# Tuning an antibody Fv against a transposase

The surface this antibody Fv covered on its transposase target ran along one helix, through the following loop, and across short strands to the helical region near the C-terminus. It mixed hydrophobic patches with charged side chains.

Target: MWSEPYLETCCRSALHRLMLSGAAGRPPGMKDQPCLERLERMGLASQDTNGRYHPTPQGAARHESEILSPS

Starting design: VH: EVQLVQSGAEVKKPGSSVKVSCKASGGSIRTALISWVRQAPGQGLEWMGGYYHFLDEENYAQKFQGRVTITADESTSTAYMELSSLRSEDTAVYYCARRTPVPIYSRNYKIKWKNYWGQGTLVTVSS VL: DIQMTQSPSSLSASVGDRVTITCRASQSIYYALNWYQQKPGKAPKLLIYDASNLQSGVPSRFSGSGSGTDFTLTISSLQPEDFATYYCQQKYGEIRTFGQGTKLEIK

The two are predicted to dock like this:
Amino acid sequence: MWSEPYLETCCRSALHRLMLSGAAGRPPGMKDQPCLERLERMGLASQDTNGRYHPTPQGAARHESEILSPS
Amino acid sequence: EVQLVQSGAEVKKPGSSVKVSCKASGGSIRTALISWVRQAPGQGLEWMGGYYHFLDEENYAQKFQGRVTITADESTSTAYMELSSLRSEDTAVYYCARRTPVPIYSRNYKIKWKNYWGQGTLVTVSS
Amino acid sequence: DIQMTQSPSSLSASVGDRVTITCRASQSIYYALNWYQQKPGKAPKLLIYDASNLQSGVPSRFSGSGSGTDFTLTISSLQPEDFATYYCQQKYGEIRTFGQGTKLEIK
């Protein structure tokens, strides 16, 4: 049974891009900022004191299950 | 084990186009970042562009915007780079590269990449 | 596009020497910088990612440091196989830019 909602296309794209950014994270003000903000509201991303976005542990787990190894 | 095999050397005239292929021998390109990098004889590396296959998103260096197109075919695991309006200064070895993220759970969202490079394709542009 | 300036353009050194190569970005790129090694006739090899992280299989004599605009690659004790050309590459957003390269030659 599907107990979690699927991510919208914008959020999936932003999450994949976020995971590929490494330790540096994603800068603010890029085209994907609204999706990064949505990911943050979902607990899948967080913003550091310099305004850059990073994945949370939940975001990394979601990335693997939905993007790297979807079944 | 993934190997990237590029198409053979080409000799082109100024004003024409070239399309270089880069075929992976295994593995999916679905979540990969595909990049094209060139190197003129005796010169440094020059990033041309990148393509996120999963996202169907392409990004090009300003210098090449409008002349380069990067595409891929998932069914054949093959990436392509097409460069148009060729000039003599486009003579270079063209490399494809692929990066695939691999998460490492013991380190929470720390990503390890598998990185692969093609053997290079010499493109010579001469009158 | 973000400009990357490497220094020096070339360097002569002896086996066992400590070598330092620097890279400066035209704007802050935080930690978004890779270091590559290239030997003649070969594709580049990733050494350091995200400014300071050693790629798997790269000897521990290689290290990277810096953030913002100024970055350094250090080889603590030069070995014969380290004579090559070294490139930094910024990856701040979607566009990548290489430095012009630093050729490391045997003295």
């Amino acid at each position: 049974m599907w107990s979690e909602p699927y991510l919208e296309t914008c959020c999936r794209s932003a999450l994949h891009r976020l995971m590929l950014s490494g330790a540096a994270g994603r800068p603010p003000g890029m085209k994907d900022q609204p999706c990064l903000e949505r990911l943050e509201r979902m607990g899948l991303a967080s913003q550091d004191t310099n305004g850059r976005y990073h994945p949370t542990p939940q975001g990394a787990a979601r990335h693997e299950s939905e993007i790297l190894s979807p079944s | 084990e993934v190997q990237l095999v590029q198409s053979g050397a080409e000799v082109k005239k100024p004003g024409s186009s070239v399309k270089v292929s880069c075929k992976a021998s295994g593995g999916s390109i679905r979540t990969a970042l595909i990049s094209w990098v060139r190197q003129a004889p005796g010169q440094g590396l020059e990033w041309m562009g990148g393509y996120y296959h999963f996202l169907d998103e392409e990004n090009y260096a300003q210098k090449f915007q409008g002349r380069v197109t990067i595409t891929a075919d998932e069914s054949t695991s093959t990436a392509y780079m097409e460069l148009s309006s060729l000039r003599s200064e486009d003579t270079a070895v063209y490399y494809c590269a692929r990066r695939t993220p691999v998460p490492i759970y013991s380190r929470n969202y720390k990503i390890k990449w598998k990185n692969y490079w093609g053997q290079g394709t010499l493109v010579t542009v001469s009158s | 596009d973000i400009q990357m300036t490497q220094s020096p353009s070339s360097l002569s050194a002896s086996v066992g020497d400590r070598v330092t190569i620097t890279c400066r970005a035209s704007q802050s790129i935080y930690y978004a910088l890779n270091w590559y090694q290239q030997k003649p006739g070969k594709a580049p090899k990733l050494l350091i990612y995200d400014a300071s992280n050693l790629q798997s299989g790269v000897p521990s004599r290689f290290s990277g440091s810096g953030s913002g605009t100024d970055f350094t690659l250090t080889i603590s004790s030069l070995q014969p196989e380290d004579f090559a050309t070294y490139y930094c590459q910024q990856k701040y957003g979607e566009i990548r830019t290489f430095g012009q390269g630093t050729k490391l030659e045997i003295k």

All structures and effects here came from computational prediction, not measurement. Numbering is sequential along each chain. Each round edited the parent sequence, meaning the best design up to that point, and was compared with it.

## Around target Leu20, His16 and Leu68

In round 1, the predicted effect of heavy Trp113Phe on binding was positive. This CDR-H3 tryptophan had rested on target Leu20 and Gly22, whereas phenylalanine touched only Leu20. The contacts did not explain the gain, though a smaller ring may have fitted more easily. The edit entered the parent sequence.

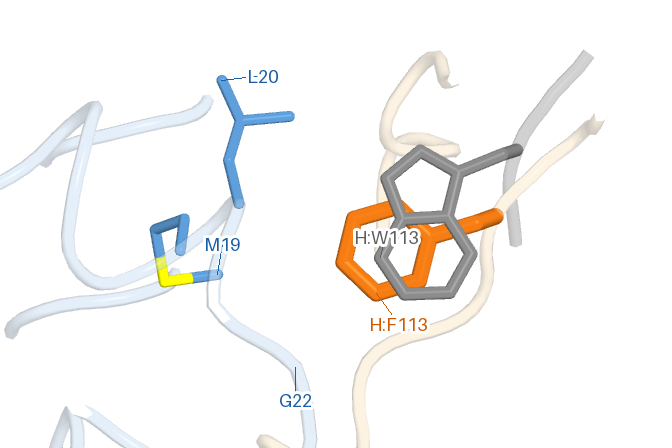
Heavy Trp113Phe beside target Met19, Leu20 and Gly22, with the old side chain gray, the new one orange and target residues blue. Throughout, dashed lines are the polar contacts of just the one model drawn; a bond that most other predictions lack is treated as absent in the text.

Swapping in heavy Thr31Lys in round 2 left a far weaker predicted binder. The CDR-H1 threonine had sat against target His16 and Leu68, with a backbone hydrogen bond to His16. With lysine, no reliable complex emerged, suggesting that a long, charged side chain did not suit this partly hydrophobic spot. Threonine stayed.

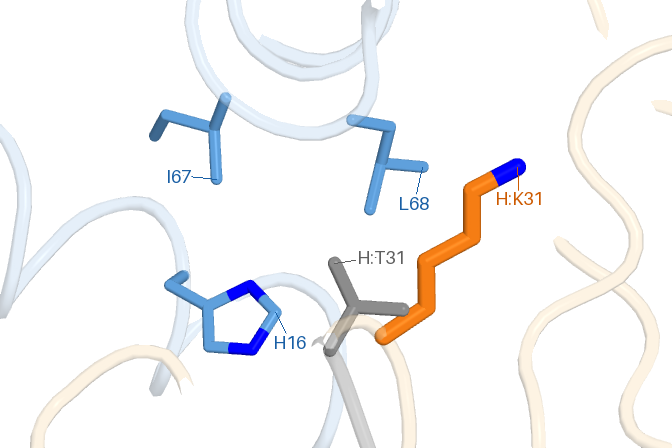
Heavy Thr31Lys near target His16, Ile67 and Leu68.

Round 3 brought heavy Thr31Val/Tyr109Phe and light Tyr92Leu, and predicted binding held about level. Heavy Val31 kept the backbone hydrogen bond and lay against target Ile67 and Leu68. Heavy Phe109 in CDR-H3 added target Ala60 to its Pro57 contact, while light Leu92 in CDR-L3 only grazed target Pro27 and Arg52, where tyrosine had packed. Gains and losses may have cancelled, and the parent sequence stood.

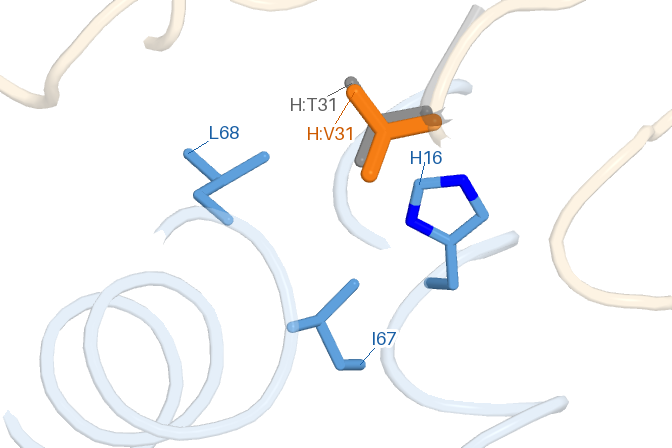
Heavy Thr31Val near target His16, Ile67 and Leu68.

## The Ser13 helix and the Pro57 patch

In round 4, the heavy Leu55Tyr/Tyr109Trp and light Glu94Met change badly hurt predicted binding. Heavy Leu55 in CDR-H2 had covered target Ser13 and His16, and heavy Tyr109 had touched Pro57. Light Glu94 had formed a salt bridge with target Arg26, which methionine cannot do. With no trustworthy pose, blame could not be divided, and all three were dropped.

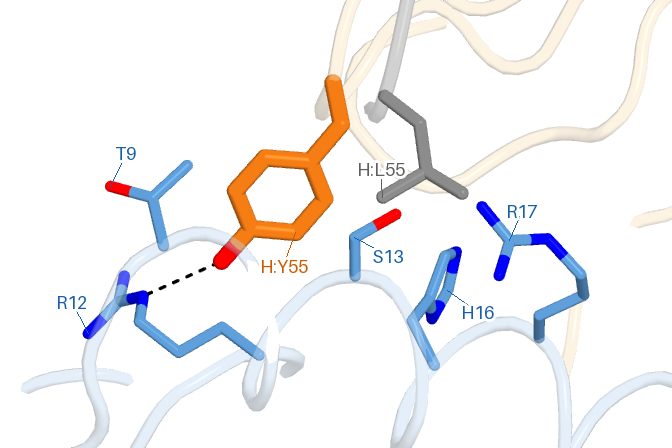
Heavy Leu55Tyr near target Arg12, Ser13, His16 and Arg17.

What heavy Tyr52Phe/Ser106Tyr/Tyr109Ile produced in round 5 was weaker predicted binding. Heavy Tyr106 newly reached target Ala61, and heavy Ile109 touched Pro57 and Ala60. However, heavy residue 52 in CDR-H2 lost target Arg17, keeping only Leu20, and heavy Arg30 came close to the like-charged target Arg12. Either might have outweighed the new packing, and nothing was kept.

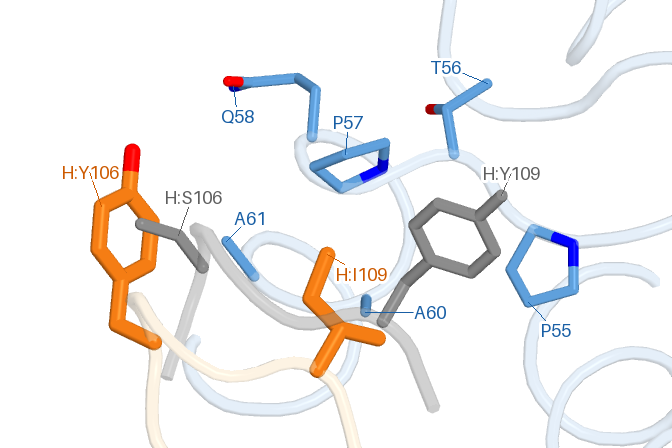
Heavy Tyr109Ile/Ser106Tyr near target Pro57, Ala60 and Ala61.

## Target Leu20 to Ala23 and their neighbors

Heavy Arg30Met/Arg99Trp and light Asp50Phe, applied in round 6, yielded a far looser predicted binder. Each original side chain had hydrogen-bonded to the target backbone: heavy Arg30 at Ile67, heavy Arg99 at Leu20, and light Asp50 at Ala23. Trading all three for hydrophobic residues may have stranded backbone polar groups, but there was no dependable structure to check. The set was discarded.

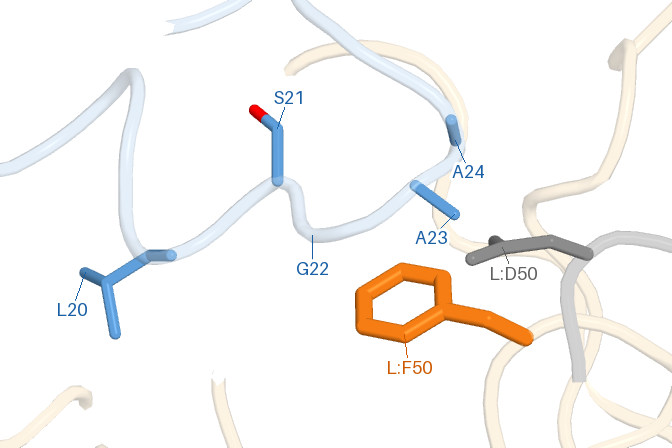
Light Asp50Phe near target Gly22, Ala23 and Ala24.

In round 7, the predicted effect of heavy Thr31Ser/Pro101Tyr/Tyr109Ala was strongly negative. Heavy Pro101 had nestled against target Leu20 and Leu68, and tyrosine may have crowded that site or loosened CDR-H3. The other edits trimmed side chains that had touched target His16, Leu68 and Pro57. No convincing pose remained to separate these possibilities, and none was retained.

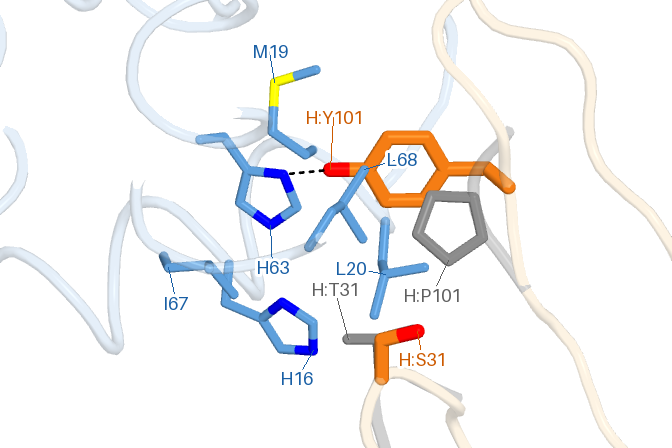
Heavy Pro101Tyr/Thr31Ser near target His16, Met19, Leu20 and Leu68.

Swapping in heavy Thr31Val alone in round 8 left a roughly equal predicted binder. Valine, nearly threonine's shape, reproduced the packing on target His16 and Leu68 and the backbone hydrogen bond. The hydroxyl therefore looked dispensable, with a compact, branched shape probably mattering more. The parent sequence kept threonine.

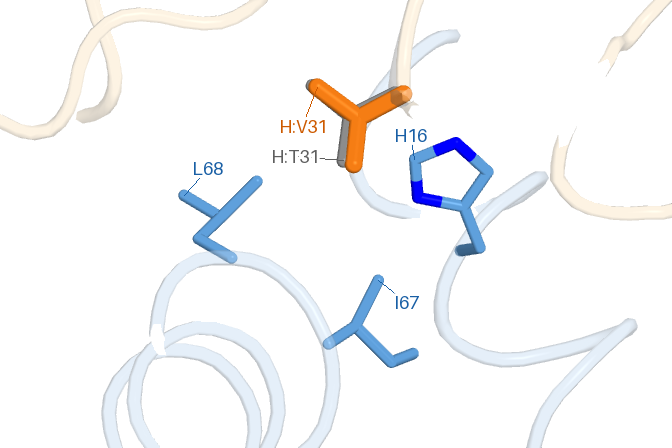
Heavy Thr31Val beside target His16, Ile67 and Leu68.

Round 9 tested heavy Arg99Tyr, and predicted binding stayed about the same. Tyrosine gave up this CDR-H3 position's hydrogen bond to target Leu20 and merely brushed it. Heavy Pro101 gained target His16 and Met19, while heavy Leu55 lost His16. The arginine's bond seemed replaceable, but the edit was not adopted.

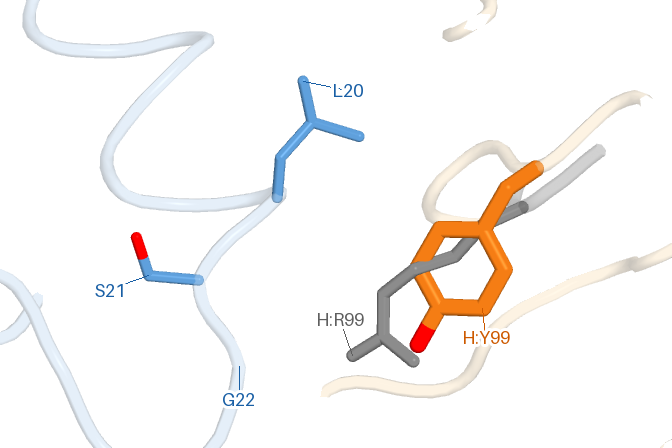
Heavy Arg99Tyr near target Leu20, Ser21 and Gly22.

## From target Pro57 across to Arg52 and Arg17

In round 10, the heavy Leu33Thr/Leu55Asn/Tyr109Phe change sharply hurt predicted binding and left no credible pose. Heavy Phe109, over target Pro57, had been tolerated in round 3, so suspicion fell on the polar replacements. Heavy Leu55 had packed against target Ser13 and His16, while heavy Leu33, without a steady target contact, may have supported nearby loops. The parent sequence was unchanged.

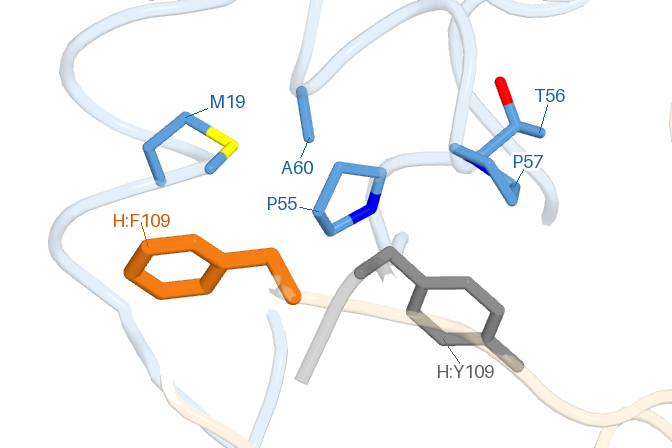
Heavy Tyr109Phe near target Pro55, Thr56, Pro57 and Ala60.

What heavy Ile104Val/Tyr105Met and light Tyr92Asn produced in round 11 was tighter predicted binding. Light Asn92 kept target Pro27 and replaced packing on Arg52 with a hydrogen bond, a natural role for an amide beside arginine. In CDR-H3, heavy Val104 lost target Ala60, and residue 105 had no steady contact before or after. Light Tyr30 also lost its hydrogen bond to target Asp48. The asparagine was a plausible but unisolated contributor, and all three edits went forward.

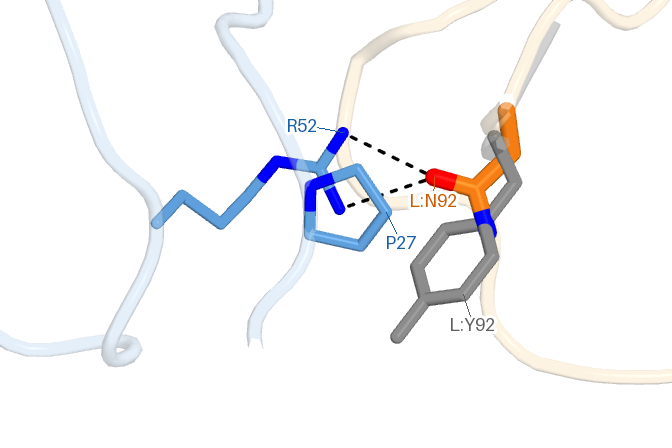
Light Tyr92Asn beside target Pro27 and Arg52.

Heavy Leu55Phe/Arg99Leu/Tyr109Phe, applied in round 12, yielded a tighter predicted binder. Heavy Phe55 kept target Ser13 and His16 and exchanged Arg17 for Arg12. Heavy Phe109 spread from target Pro57 onto Pro55, Thr56 and Ala60, a largely nonpolar patch suited to a ring. Heavy residue 99 only skimmed Leu20 either way. Elsewhere, heavy Leu33 gained Leu20 and heavy Pro101 and Pro103 gained Met19, while heavy Arg30 let go of Ile67 and Pro70. Broader hydrophobic packing probably outweighed that loss, and the trio joined the parent sequence.

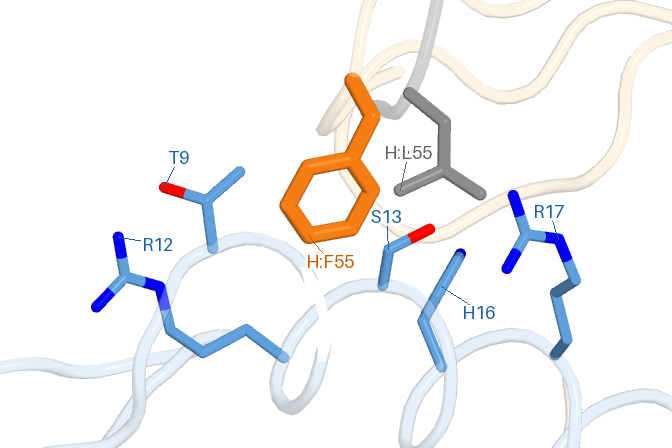
Heavy Leu55Phe near target Arg12, Ser13, His16 and Arg17.

In round 13, the predicted effect of heavy Leu33Trp/Glu57Tyr/Phe109Trp was negative. Both tryptophans touched the same target residues as their predecessors, Leu20 for heavy 33 and the Pro57 patch for heavy 109. Heavy Tyr57 in CDR-H2 replaced a salt bridge to target Arg17 with packing alone. Losing that charge pair was a likely cost, and the edits were set aside.

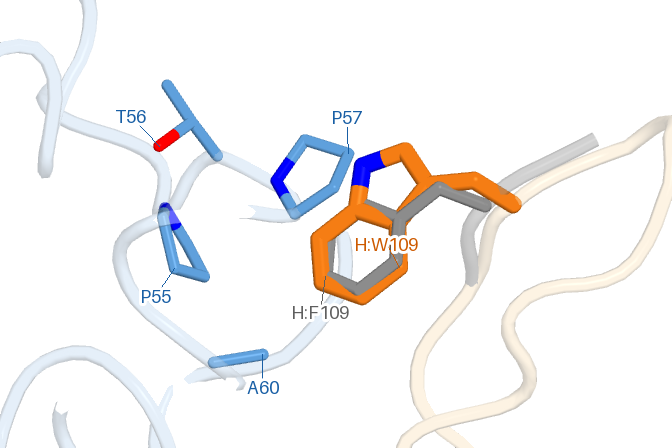
Heavy Phe109Trp over target Pro55, Thr56, Pro57 and Ala60.

## Around target Ala24 and Ala60

Swapping in heavy Met105Val/Ile111Trp and light Tyr30Asn in round 14 left a much weaker predicted binder. Heavy Met105 had by then settled on target Pro57 and Ala60, which the shorter valine missed. Heavy Trp111 in CDR-H3 added target Ala23 to Met19, Gly22 and Pro55. Light Asn30 in CDR-L1 kept Arg52 and hydrogen-bonded to the Ala24 backbone. Heavy Leu33 lost Leu20 and heavy Pro101 lost Met19, so the bulky tryptophan may have displaced the central packing, although other contacts formed. None was carried forward.

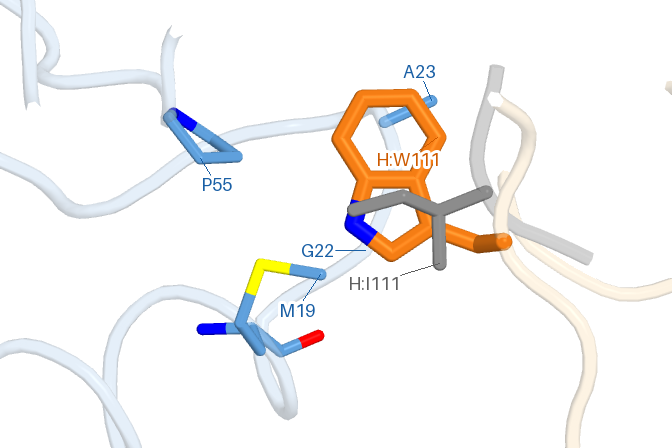
Heavy Ile111Trp near target Met19, Gly22, Ala23 and Pro55.

Round 15 combined heavy Phe54Leu/Phe55Val with light Tyr30Ile, and predicted binding worsened. Heavy Leu54 kept target Ile67 and added His16, and light Ile30 preserved the tyrosine's contacts with Ala24 and Arg52. Heavy Val55 retained only target Ser13, losing Arg12 and His16, which suggested it was too short to cover the helix. The parent sequence stood.

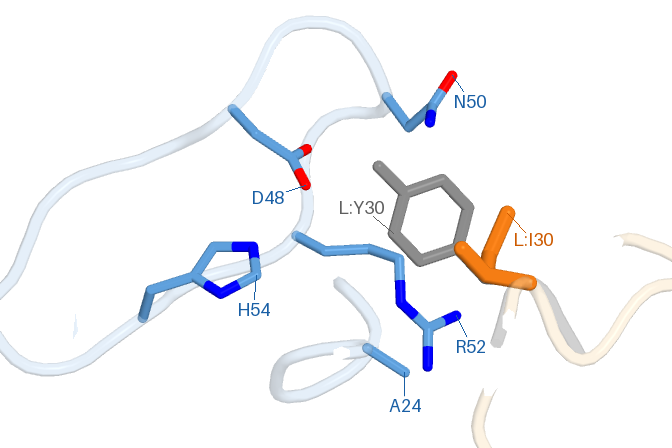
Light Tyr30Ile near target Ala24, Asp48 and Arg52.

In round 16, the heavy Thr31Val/Met105Tyr and light Tyr31Lys change helped predicted binding. Heavy Tyr105 kept methionine's packing on target Pro57 and Ala60 and added hydrogen bonds to Glu64 and the backbone of Ala60 and Ala61. Heavy Val31 touched Ile67 as well as Leu68, while light Lys31 largely withdrew from Ala24. The new hydrogen bonds were the likeliest help, though not isolated. This same tyrosine had lacked steady contact before round 11, so its value probably depended on the edits around it. All three were kept.

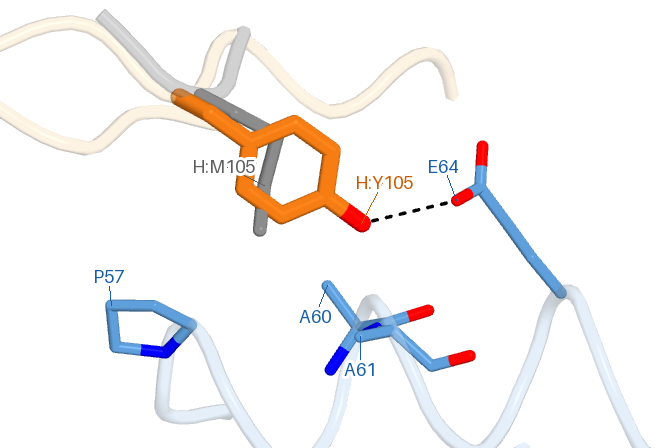
Heavy Met105Tyr beside target Pro57, Ala60, Ala61 and Glu64.

## The interface as a whole

Round 16 gave the best design overall, with a confidently modelled interface and far better predicted binding than the start. It carried heavy Thr31Val/Leu55Phe/Arg99Leu/Ile104Val/Tyr109Phe/Trp113Phe and light Tyr31Lys/Tyr92Asn, with heavy 105 back at tyrosine.

Final design: VH: EVQLVQSGAEVKKPGSSVKVSCKASGGSIRVALISWVRQAPGQGLEWMGGYYHFFDEENYAQKFQGRVTITADESTSTAYMELSSLRSEDTAVYYCARLTPVPVYSRNFKIKFKNYWGQGTLVTVSS VL: DIQMTQSPSSLSASVGDRVTITCRASQSIYKALNWYQQKPGKAPKLLIYDASNLQSGVPSRFSGSGSGTDFTLTISSLQPEDFATYYCQQKNGEIRTFGQGTKLEIK

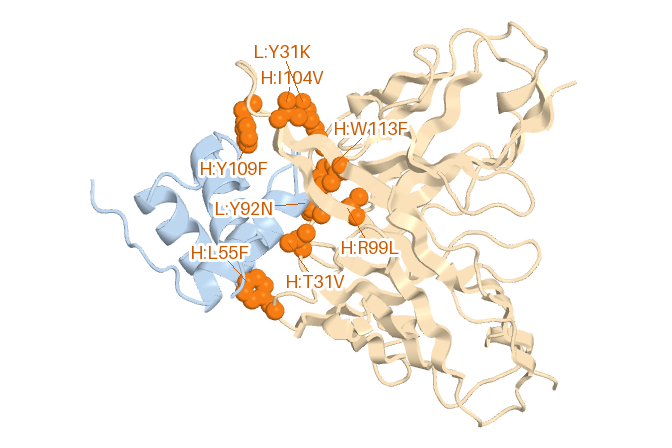
The final complex, with the target pale blue, the binder pale orange and side chains that differ from the start as orange spheres.

The predictions favored moderately sized hydrophobic residues around target Met19 and Leu20: heavy Leu33, Pro101, Pro103, Ile111 and Phe113, backed by Tyr52. They favored phenylalanine at heavy 55 over the Ser13 helix and at heavy 109 over the Pro57 patch, and a compact, branched residue at heavy 31 beside target Leu68.

Around that center, they favored matched polar partners: heavy Glu57 and light Glu94 for target Arg17 and Arg26, light Asn92 for Arg52, light Asp50 for the Ala23 backbone, and heavy Tyr105 for Glu64.

Most of these preferences came from grouped edits and remained tentative. The clearest things to avoid, each tested alone, were lysine at heavy 31 and tryptophan at heavy 113. The predictions also leaned against sets that added tryptophan elsewhere, put a small side chain at heavy 55, or removed the glutamates facing the target's arginines.